Researcher: The target is the bacterial protein ArsC: MTKRQVLFLCTGNSCRSQLAEAIVNARLGDRWQAVSAGTVPAGYVHPLAMAALAEIGIHHAGRSKLADEFRDVAFDVVVTVCDAAAEECPLWLGLGRRVHHSFPDPARTGDMADFRAVRDAIAREIPLLLEQMTA

The starting minibinder is: SEALERFEQALANFFAAFHAVVEEGDPDAREEFERYREELERLFEEHEEVQEFAEDFRQMYEAQRRRIERVERRNQ

Predicted complex (target, then binder):
Amino acid sequence: MTKRQVLFLCTGNSCRSQLAEAIVNARLGDRWQAVSAGTVPAGYVHPLAMAALAEIGIHHAGRSKLADEFRDVAFDVVVTVCDAAAEECPLWLGLGRRVHHSFPDPARTGDMADFRAVRDAIAREIPLLLEQMTA
Amino acid sequence: SEALERFEQALANFFAAFHAVVEEGDPDAREEFERYREELERLFEEHEEVQEFAEDFRQMYEAQRRRIERVERRNQ
């Protein structure tokens, strides 16, 4: 059985899109394969995003990367998780299903509580979004 | 654990120093930025349970250091 493919797109690909990728692969990996990318990659994954995932048992091996790395992948869904990415989404990604579902940027404060809040919001909301996309 | 709490606090302090340099133009914060970097490196050496975040931190440090240097050159 072939898994559905989802791309999570954000500007830096350092926090929100990495959290979404990791959570979907860990909790919905029987039905989905998730990757993430950035429009202007930060060049790192935020250590507090990694720590927030580790707190819930997810050990993610993420990398901040350009969406161009996935040009030859036919995604079933592309989710933009920040407002800037929705406006900057490459034209070649517009051929598939694109959905916008933004989350606050926890890196603005550097506060672990904000990383936990966004992690939990993603864990709650993204599976529901993807379930609707398969109904 | 105490090591994870120290890591989280040191990283928060590191991030606050970064923002003080790039957003507020506080020249004294550059020394704090490097001081908290050194504290984090000691935590990685001393505590196995935070070592898994070391490479991600080092990549973040290098990106942020370059941004600080650009801001400092622009303000000269």
């Amino acid at each position: 059985m072939t898994k559905r493919q989802v791309l999570f797109l954000c500007t830096g690909n350092s926090c929100r899109s990495q959290l979404a990728e990791a959570i979907v692969n860990a909790r919905l990996g029987d039905r989905w394969q998730a990757v993430s990318a950035g429009t202007v990659p930060a060049g790192y994954v935020h250590p507090l995003a990694m720590a927030a995932l580790a707190e819930i048992g997810i050990h993610h091996a993420g990398r901040s990367k350009l969406a161009d790395e996935f040009r030859d992948v036919a995604f079933d869904v592309v989710v933009t998780v920040c407002d800037a990415a929705a406006e900057e989404c490459p034209l070649w990604l517009g051929l598939g299903r694109r959905v916008h579902h933004s989350f606050p940027d926890p890196a603005r404060t550097g506060d672990m509580a904000d990383f936990r809040a966004v992690r939990d919001a993603i864990a709650r909301e993204i599976p529901l979004l993807l379930e609707q996309m398969t109904a | 654990s105490e090591a994870l709490e120290r890591f989280e606090q040191a990283l928060a302090n590191f991030f606050a120093a970064f923002h003080a340099v790039v957003e507020e133009g506080d020249p004294d914060a550059r020394e704090e930025f490097e001081r908290y970097r050194e504290e984090l490196e000691r935590l990685f050496e001393e505590h196995e349970e935070v070592q898994e975040f070391a490479e991600d931190f080092r990549q973040m440090y290098e990106a942020q250091r370059r941004r600080i240097e650009r801001v400092e050159r622009r303000n000269q």

Modeller: All structures and binding effects discussed here are computed predictions rather than measurements.

Researcher: The first candidate combines E8→F, F15→Y and A63→G in the binder. E8 touches target M112, forms a salt bridge with R116 and lies near the like-charged E55. F15 grazes target H46 and A107, and A63 rests on target Y44. Would this mature affinity?

Modeller: No, predicted affinity erodes sharply, and no reliable binding pose emerges. With three substitutions together, the loss cannot be assigned to one.

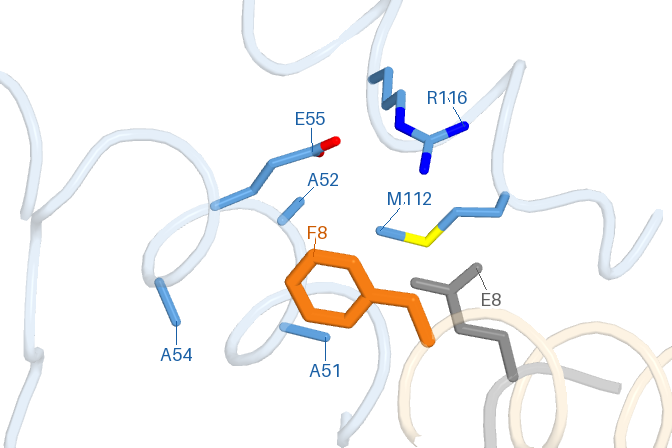
E8→F near target E55, M112 and R116, with the old side chain gray, the new one orange and target residues blue. Only one of the repeated predictions is pictured each time, with dashes for its possible hydrogen bonds; a bond that most other predictions lack is treated as absent in the text.

Researcher: Does A63→G alone, removing the methyl group that meets target Y44, leave binding better or worse than the baseline, our starting design?

Modeller: Far worse in the prediction, with no dependable pose. Glycine probably both gives up that contact and loosens the binder's third helix.

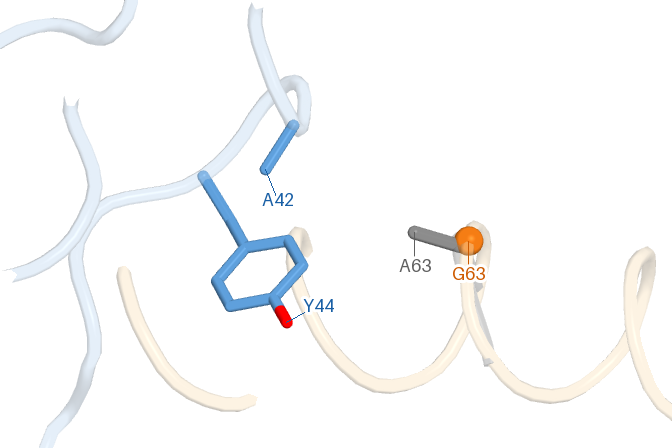
A63→G overlaid on the baseline pose, beside target A42 and Y44.

Researcher: F15, in the binder's first helix, only brushes target H46 and A107. Could F15→N boost binding?

Modeller: No, it is expected to reduce binding greatly, and the binder's placement becomes uncertain. Such light contacts do not explain so large a loss.

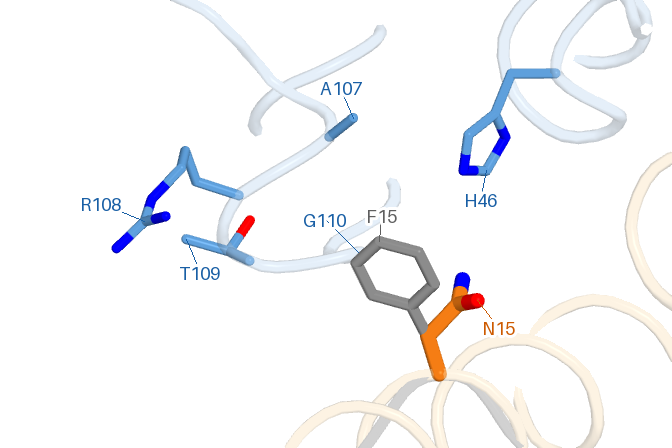
F15→N overlaid on the baseline pose, near target H46 and A107.

Researcher: Binder F53, in the third helix, lies against M50, A51 and A54 on a target helix. Would F53→V count as affinity-maturing?

Modeller: No, modelled affinity falls steeply, with no settled pose. Valine is probably too short to cover that hydrophobic patch, and it is less suited to a helix.

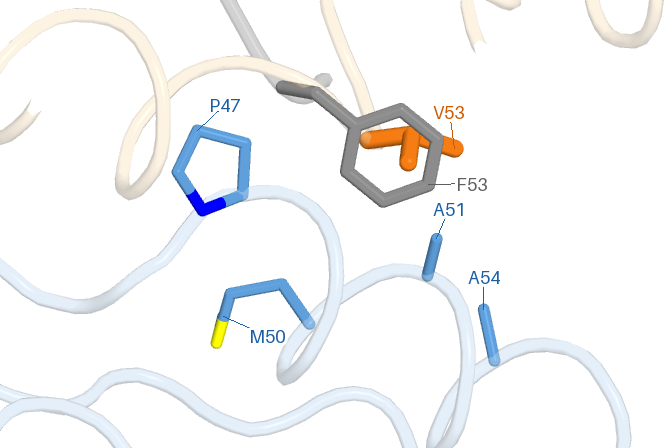
F53→V overlaid on the baseline pose, facing target M50, A51 and A54.

Researcher: Binder Q64 makes only glancing contact with target Y44. Tell me whether Q64→A binds better or worse.

Modeller: Much worse, by prediction. No trustworthy complex forms, and that faint contact leaves the reason unclear.

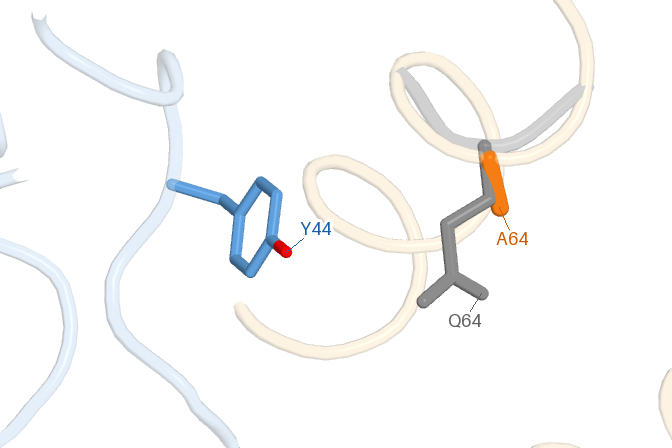
Q64→A overlaid on the baseline pose, next to target Y44.

Researcher: Could F15→W strengthen binding, with a larger ring where phenylalanine skims target H46 and A107?

Modeller: No, computed binding drops heavily, without a clear pose. Tryptophan may crowd the site, but the smaller asparagine also loses, so bulk is not the whole explanation.

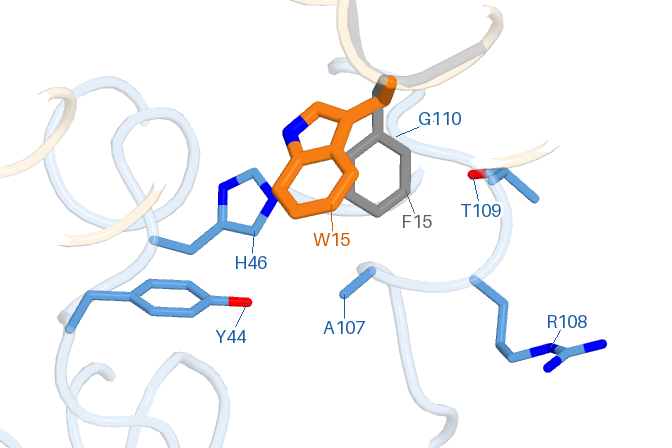
F15→W overlaid on the baseline pose, near target Y44, H46 and A107.

Researcher: Binder L11 sits against target P47 and L48, F57 grazes target P47, and A63 meets target Y44. Would L11→Y, F57→L and A63→R together mature affinity?

Modeller: No, they severely erode predicted affinity and leave the pose unresolved. Tyrosine or arginine may be too large here, though neither is tested separately.

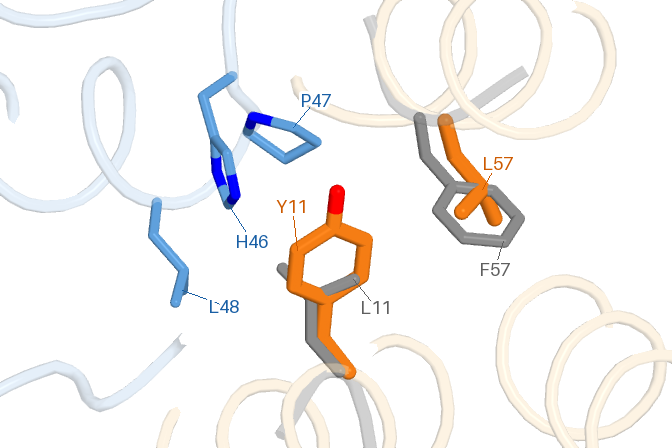
L11→Y and F57→L overlaid on the baseline pose, by target H46, P47 and L48.

Researcher: Binder M60 nestles against target Y44 and P47. Is binding better or worse with M60→Y?

Modeller: Far worse in the model, with no reliable docking. Perhaps this spot cannot accommodate a rigid ring tipped with a polar hydroxyl.

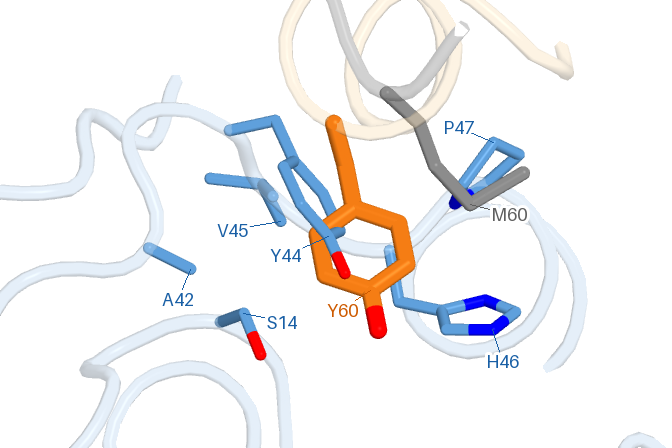
M60→Y overlaid on the baseline pose, among target Y44, H46 and P47.

Researcher: Binder H19 has no steady target contact, F53 covers target M50, A51 and A54, and D56 lies on target P47. Could H19→Q, F53→Y and D56→W boost binding?

Modeller: No, expected binding is much weaker, and no convincing pose appears. Enlarging two interface residues may cause crowding, but their separate effects are unknown.

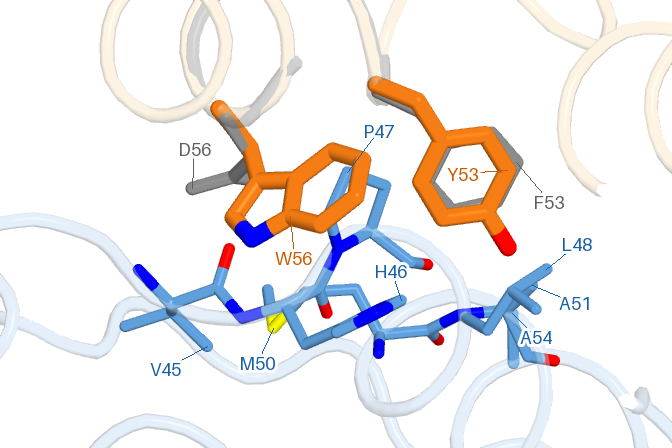
F53→Y and D56→W overlaid on the baseline pose, facing target P47, M50, A51 and A54.

Researcher: Would D56→A, trimming the aspartate that lies on target P47, be affinity-maturing?

Modeller: Yes, predicted affinity rises greatly. A56 only lightly touches target Y44, V45, P47 and M50, so the gain probably comes from removing a carboxylate that must shed water against a largely nonpolar surface. This candidate becomes the baseline.

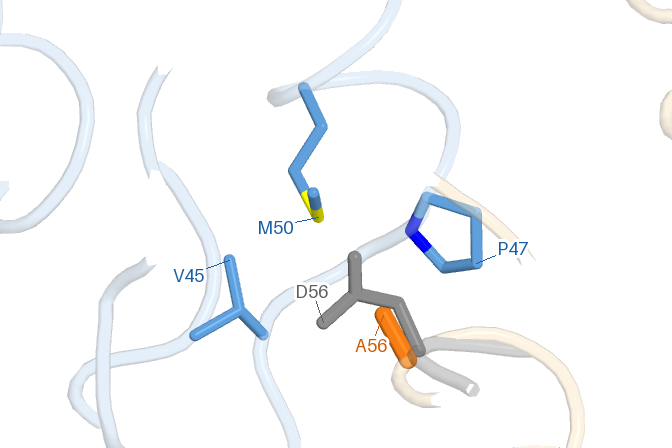
D56→A beside target V45, P47 and M50.

Researcher: Binder L11 contacts target P47 and L48. Does L11→V bind better or worse than this new baseline?

Modeller: Far better, as modelled. V11 keeps only the target L48 contact, but binder E8 now also meets L48, and binder F57 settles onto target P47. The shorter side chain may let its neighbours sit closer. The baseline now carries both V11 and A56.

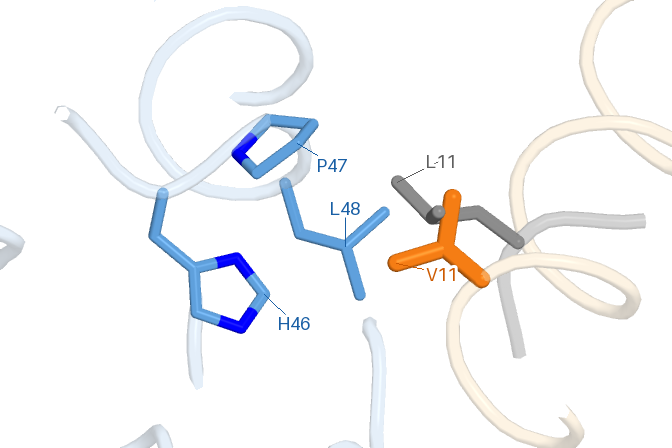
L11→V near target H46, P47 and L48.

Researcher: Binder V11 touches target L48, E52 hydrogen-bonds to target H59, and A63 rests on target Y44. Could V11→I, E52→W and A63→S strengthen binding?

Modeller: No, predicted binding stays about level. I11 reaches target P47 and L48, and W52 lies on target M50, H59 and A61. S63 keeps target Y44 and hydrogen-bonds to the backbone of A42. However, binder F53 loses target A54 and binder F57 loses target P47, so gains and losses may cancel. The baseline stands.

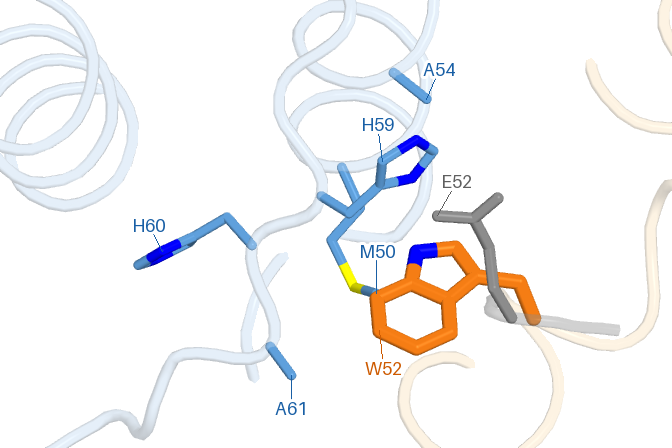
E52→W beside target M50, H59 and A61.

Researcher: Binder A56 just brushes target Y44, V45, P47 and M50. Would A56→R mature affinity?

Modeller: No, computed affinity drops sharply, with no credible pose. Since alanine beats both aspartate and arginine, this position seems to need something small and uncharged.

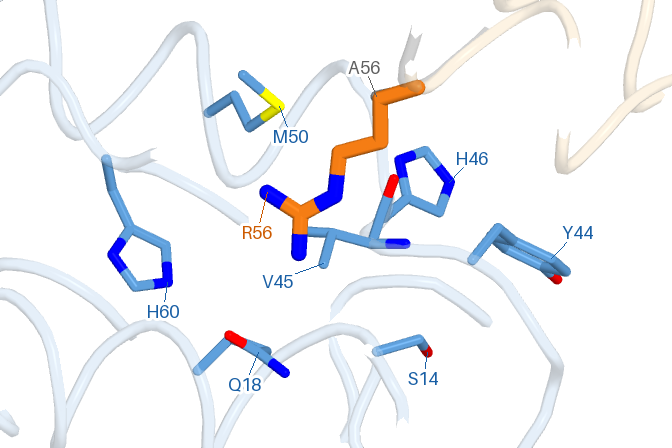
A56→R overlaid on the baseline pose, near target Y44, V45 and M50.

Researcher: Binder E8 now touches target L48 and M112, still near E55 and paired with R116. Tell me whether E8→V is better or worse.

Modeller: Worse for predicted binding. V8 retains target L48 and M112, binder F7 gains target P47 and A51, and binder E52 presses against target H59. These contacts apparently do not make up for the lost salt bridge and shorter reach.

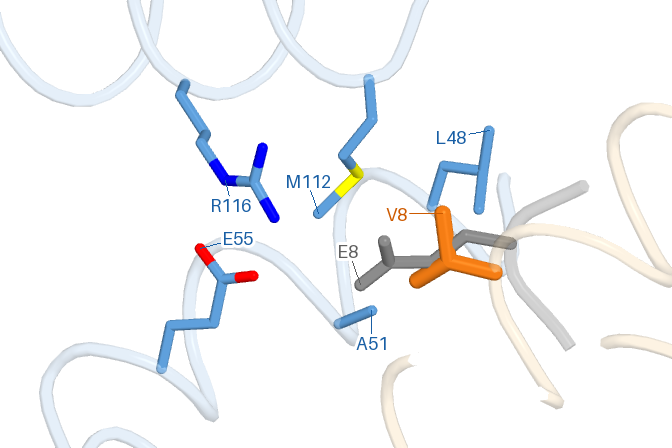
E8→V among target L48, E55, M112 and R116.

Researcher: Binder A12 grazes target G110, F57 rests on target P47, and M60 on target Y44 and P47. Could A12→G, F57→M and M60→R boost binding?

Modeller: No, they are predicted to weaken it greatly, leaving no definite pose. A looser helix, a lost ring or a buried charge could each contribute.

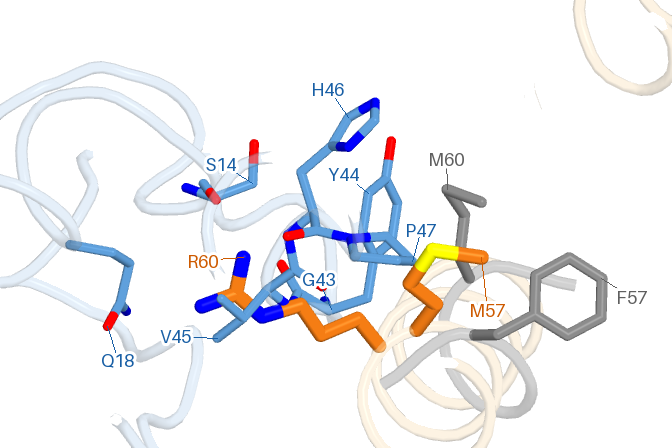
M60→R and F57→M overlaid on the baseline pose, by target Y44, H46 and P47.

Researcher: Would A12→L, enlarging the residue that skims target G110, count as affinity-maturing?

Modeller: No, modelled affinity stays about flat, although L12 reaches target L48, G110, D111 and M112. The contacts do not explain why the extra packing brings no gain. The baseline keeps alanine.

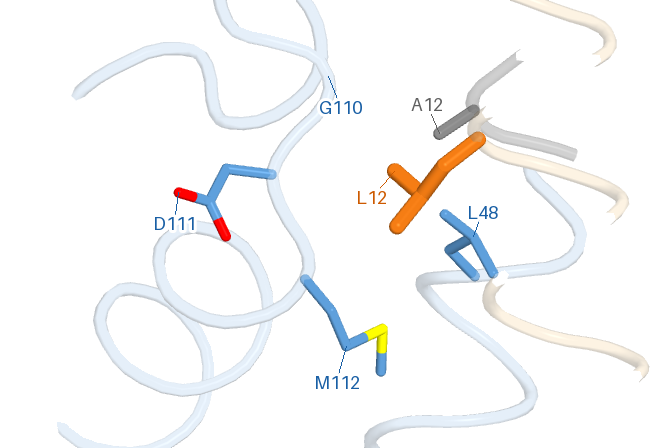
A12→L beside target L48, G110, D111 and M112.

Researcher: Take E8→Y, F15→E and M60→F. Binder E8 contacts target L48, M112 and R116 near E55, F15 now brushes target Y44 and H46, and M60 lies on target Y44 and P47. Is this candidate better or worse?

Modeller: Better, by prediction. Y8 keeps target L48 and M112 and gives up the salt bridge, but hydrogen-bonds to E55, probably relieving repulsion. E15 hydrogen-bonds to target H46. F60 spans target Y44, H46 and P47, and lacks the hydroxyl that may have hindered tyrosine in the starting design. No substitution can take sole credit, and all three enter the baseline.

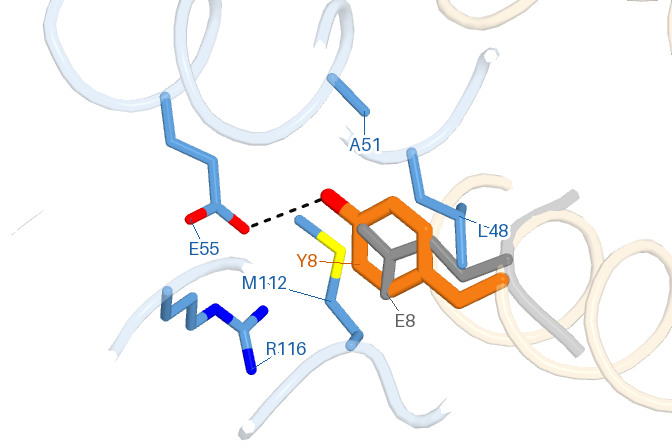
E8→Y among target L48, E55, M112 and R116.

Researcher: Could F60→S strengthen binding, replacing the ring against target Y44, H46 and P47?

Modeller: No, expected binding falls a long way. S60 retains only target Y44. Binder E15 now leans on target H46 and binder Q64 hydrogen-bonds to target Y44, but these seem poor compensation for the ring's broad nonpolar contact.

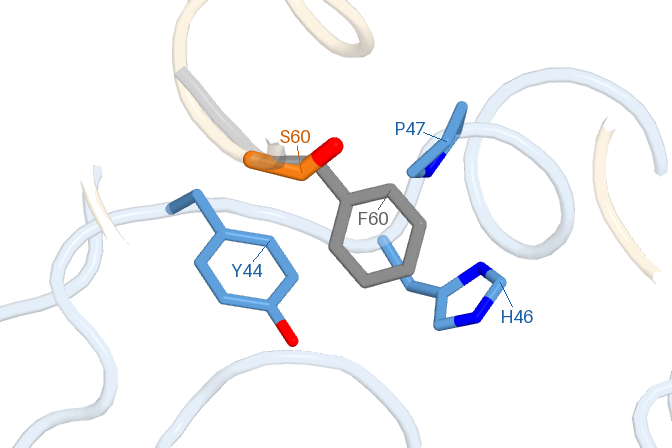
F60→S facing target Y44, H46 and P47.

Researcher: Binder E52 hydrogen-bonds to target H59. Would E52→Q mature affinity?

Modeller: No, predicted affinity is about unchanged. Q52 only grazes target A54 and H59, suggesting that the hydrogen bond contributes little. The baseline keeps E52.

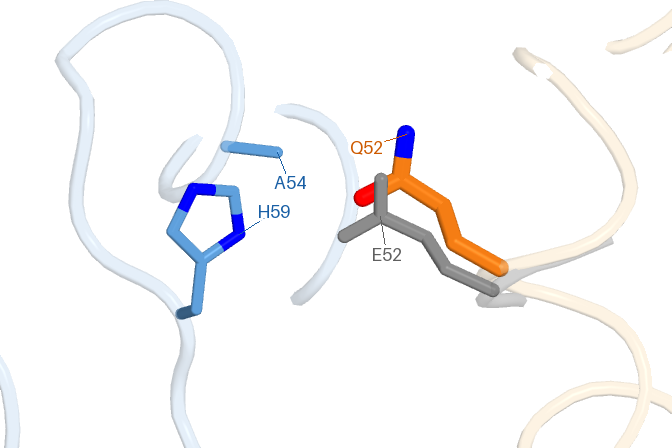
E52→Q near target A54 and H59.

Researcher: Which design comes out best overall?

Modeller: The one carrying E8→Y, L11→V, F15→E, D56→A and M60→F, which has a confidently modelled interface and is predicted to bind far better than the start: SEALERFYQAVANFEAAFHAVVEEGDPDAREEFERYREELERLFEEHEEVQEFAEAFRQFYEAQRRRIERVERRNQ

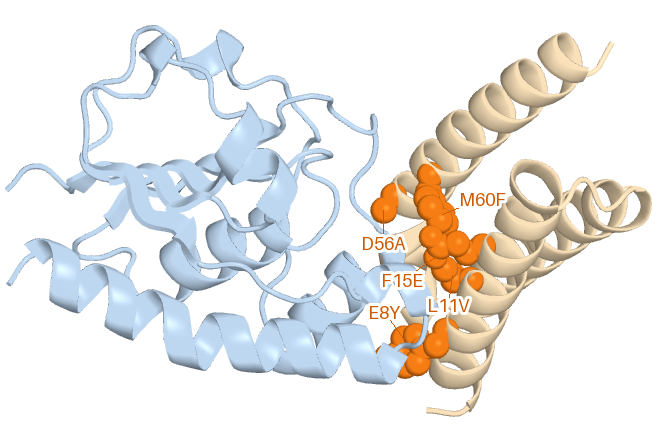
The whole final complex, with the target pale blue, the binder pale orange and side chains that differ from the start as orange spheres.

Researcher: What does this target want from a binder?

Modeller: The predictions favor a close, mostly nonpolar fit around target Y44, P47, L48 and M50. On the binder's third helix, that means F53 over target M50, A51 and A54, F57 on target P47, and a large nonpolar residue such as F60 across target Y44, H46 and P47. Between them, position 56 is best small and uncharged. Binder Q59 and A63 also lie against target Y44, and binder Q64 is worth keeping.

On the first helix, they favor a compact valine at 11 against target L48. Binder Y8 and E15 supply hydrogen bonds to target E55 and H46, though their benefit appears only in combination with F60. Binder positions 12 and 52 tolerate some change without gaining from it.

The predictions disfavor charge at binder position 56, valine at 8 or 53, serine or tyrosine at 60, glycine at 63, and asparagine or tryptophan at 15. Extra contacts alone are a poor guide, since both of the largest predicted gains come from shortening a side chain.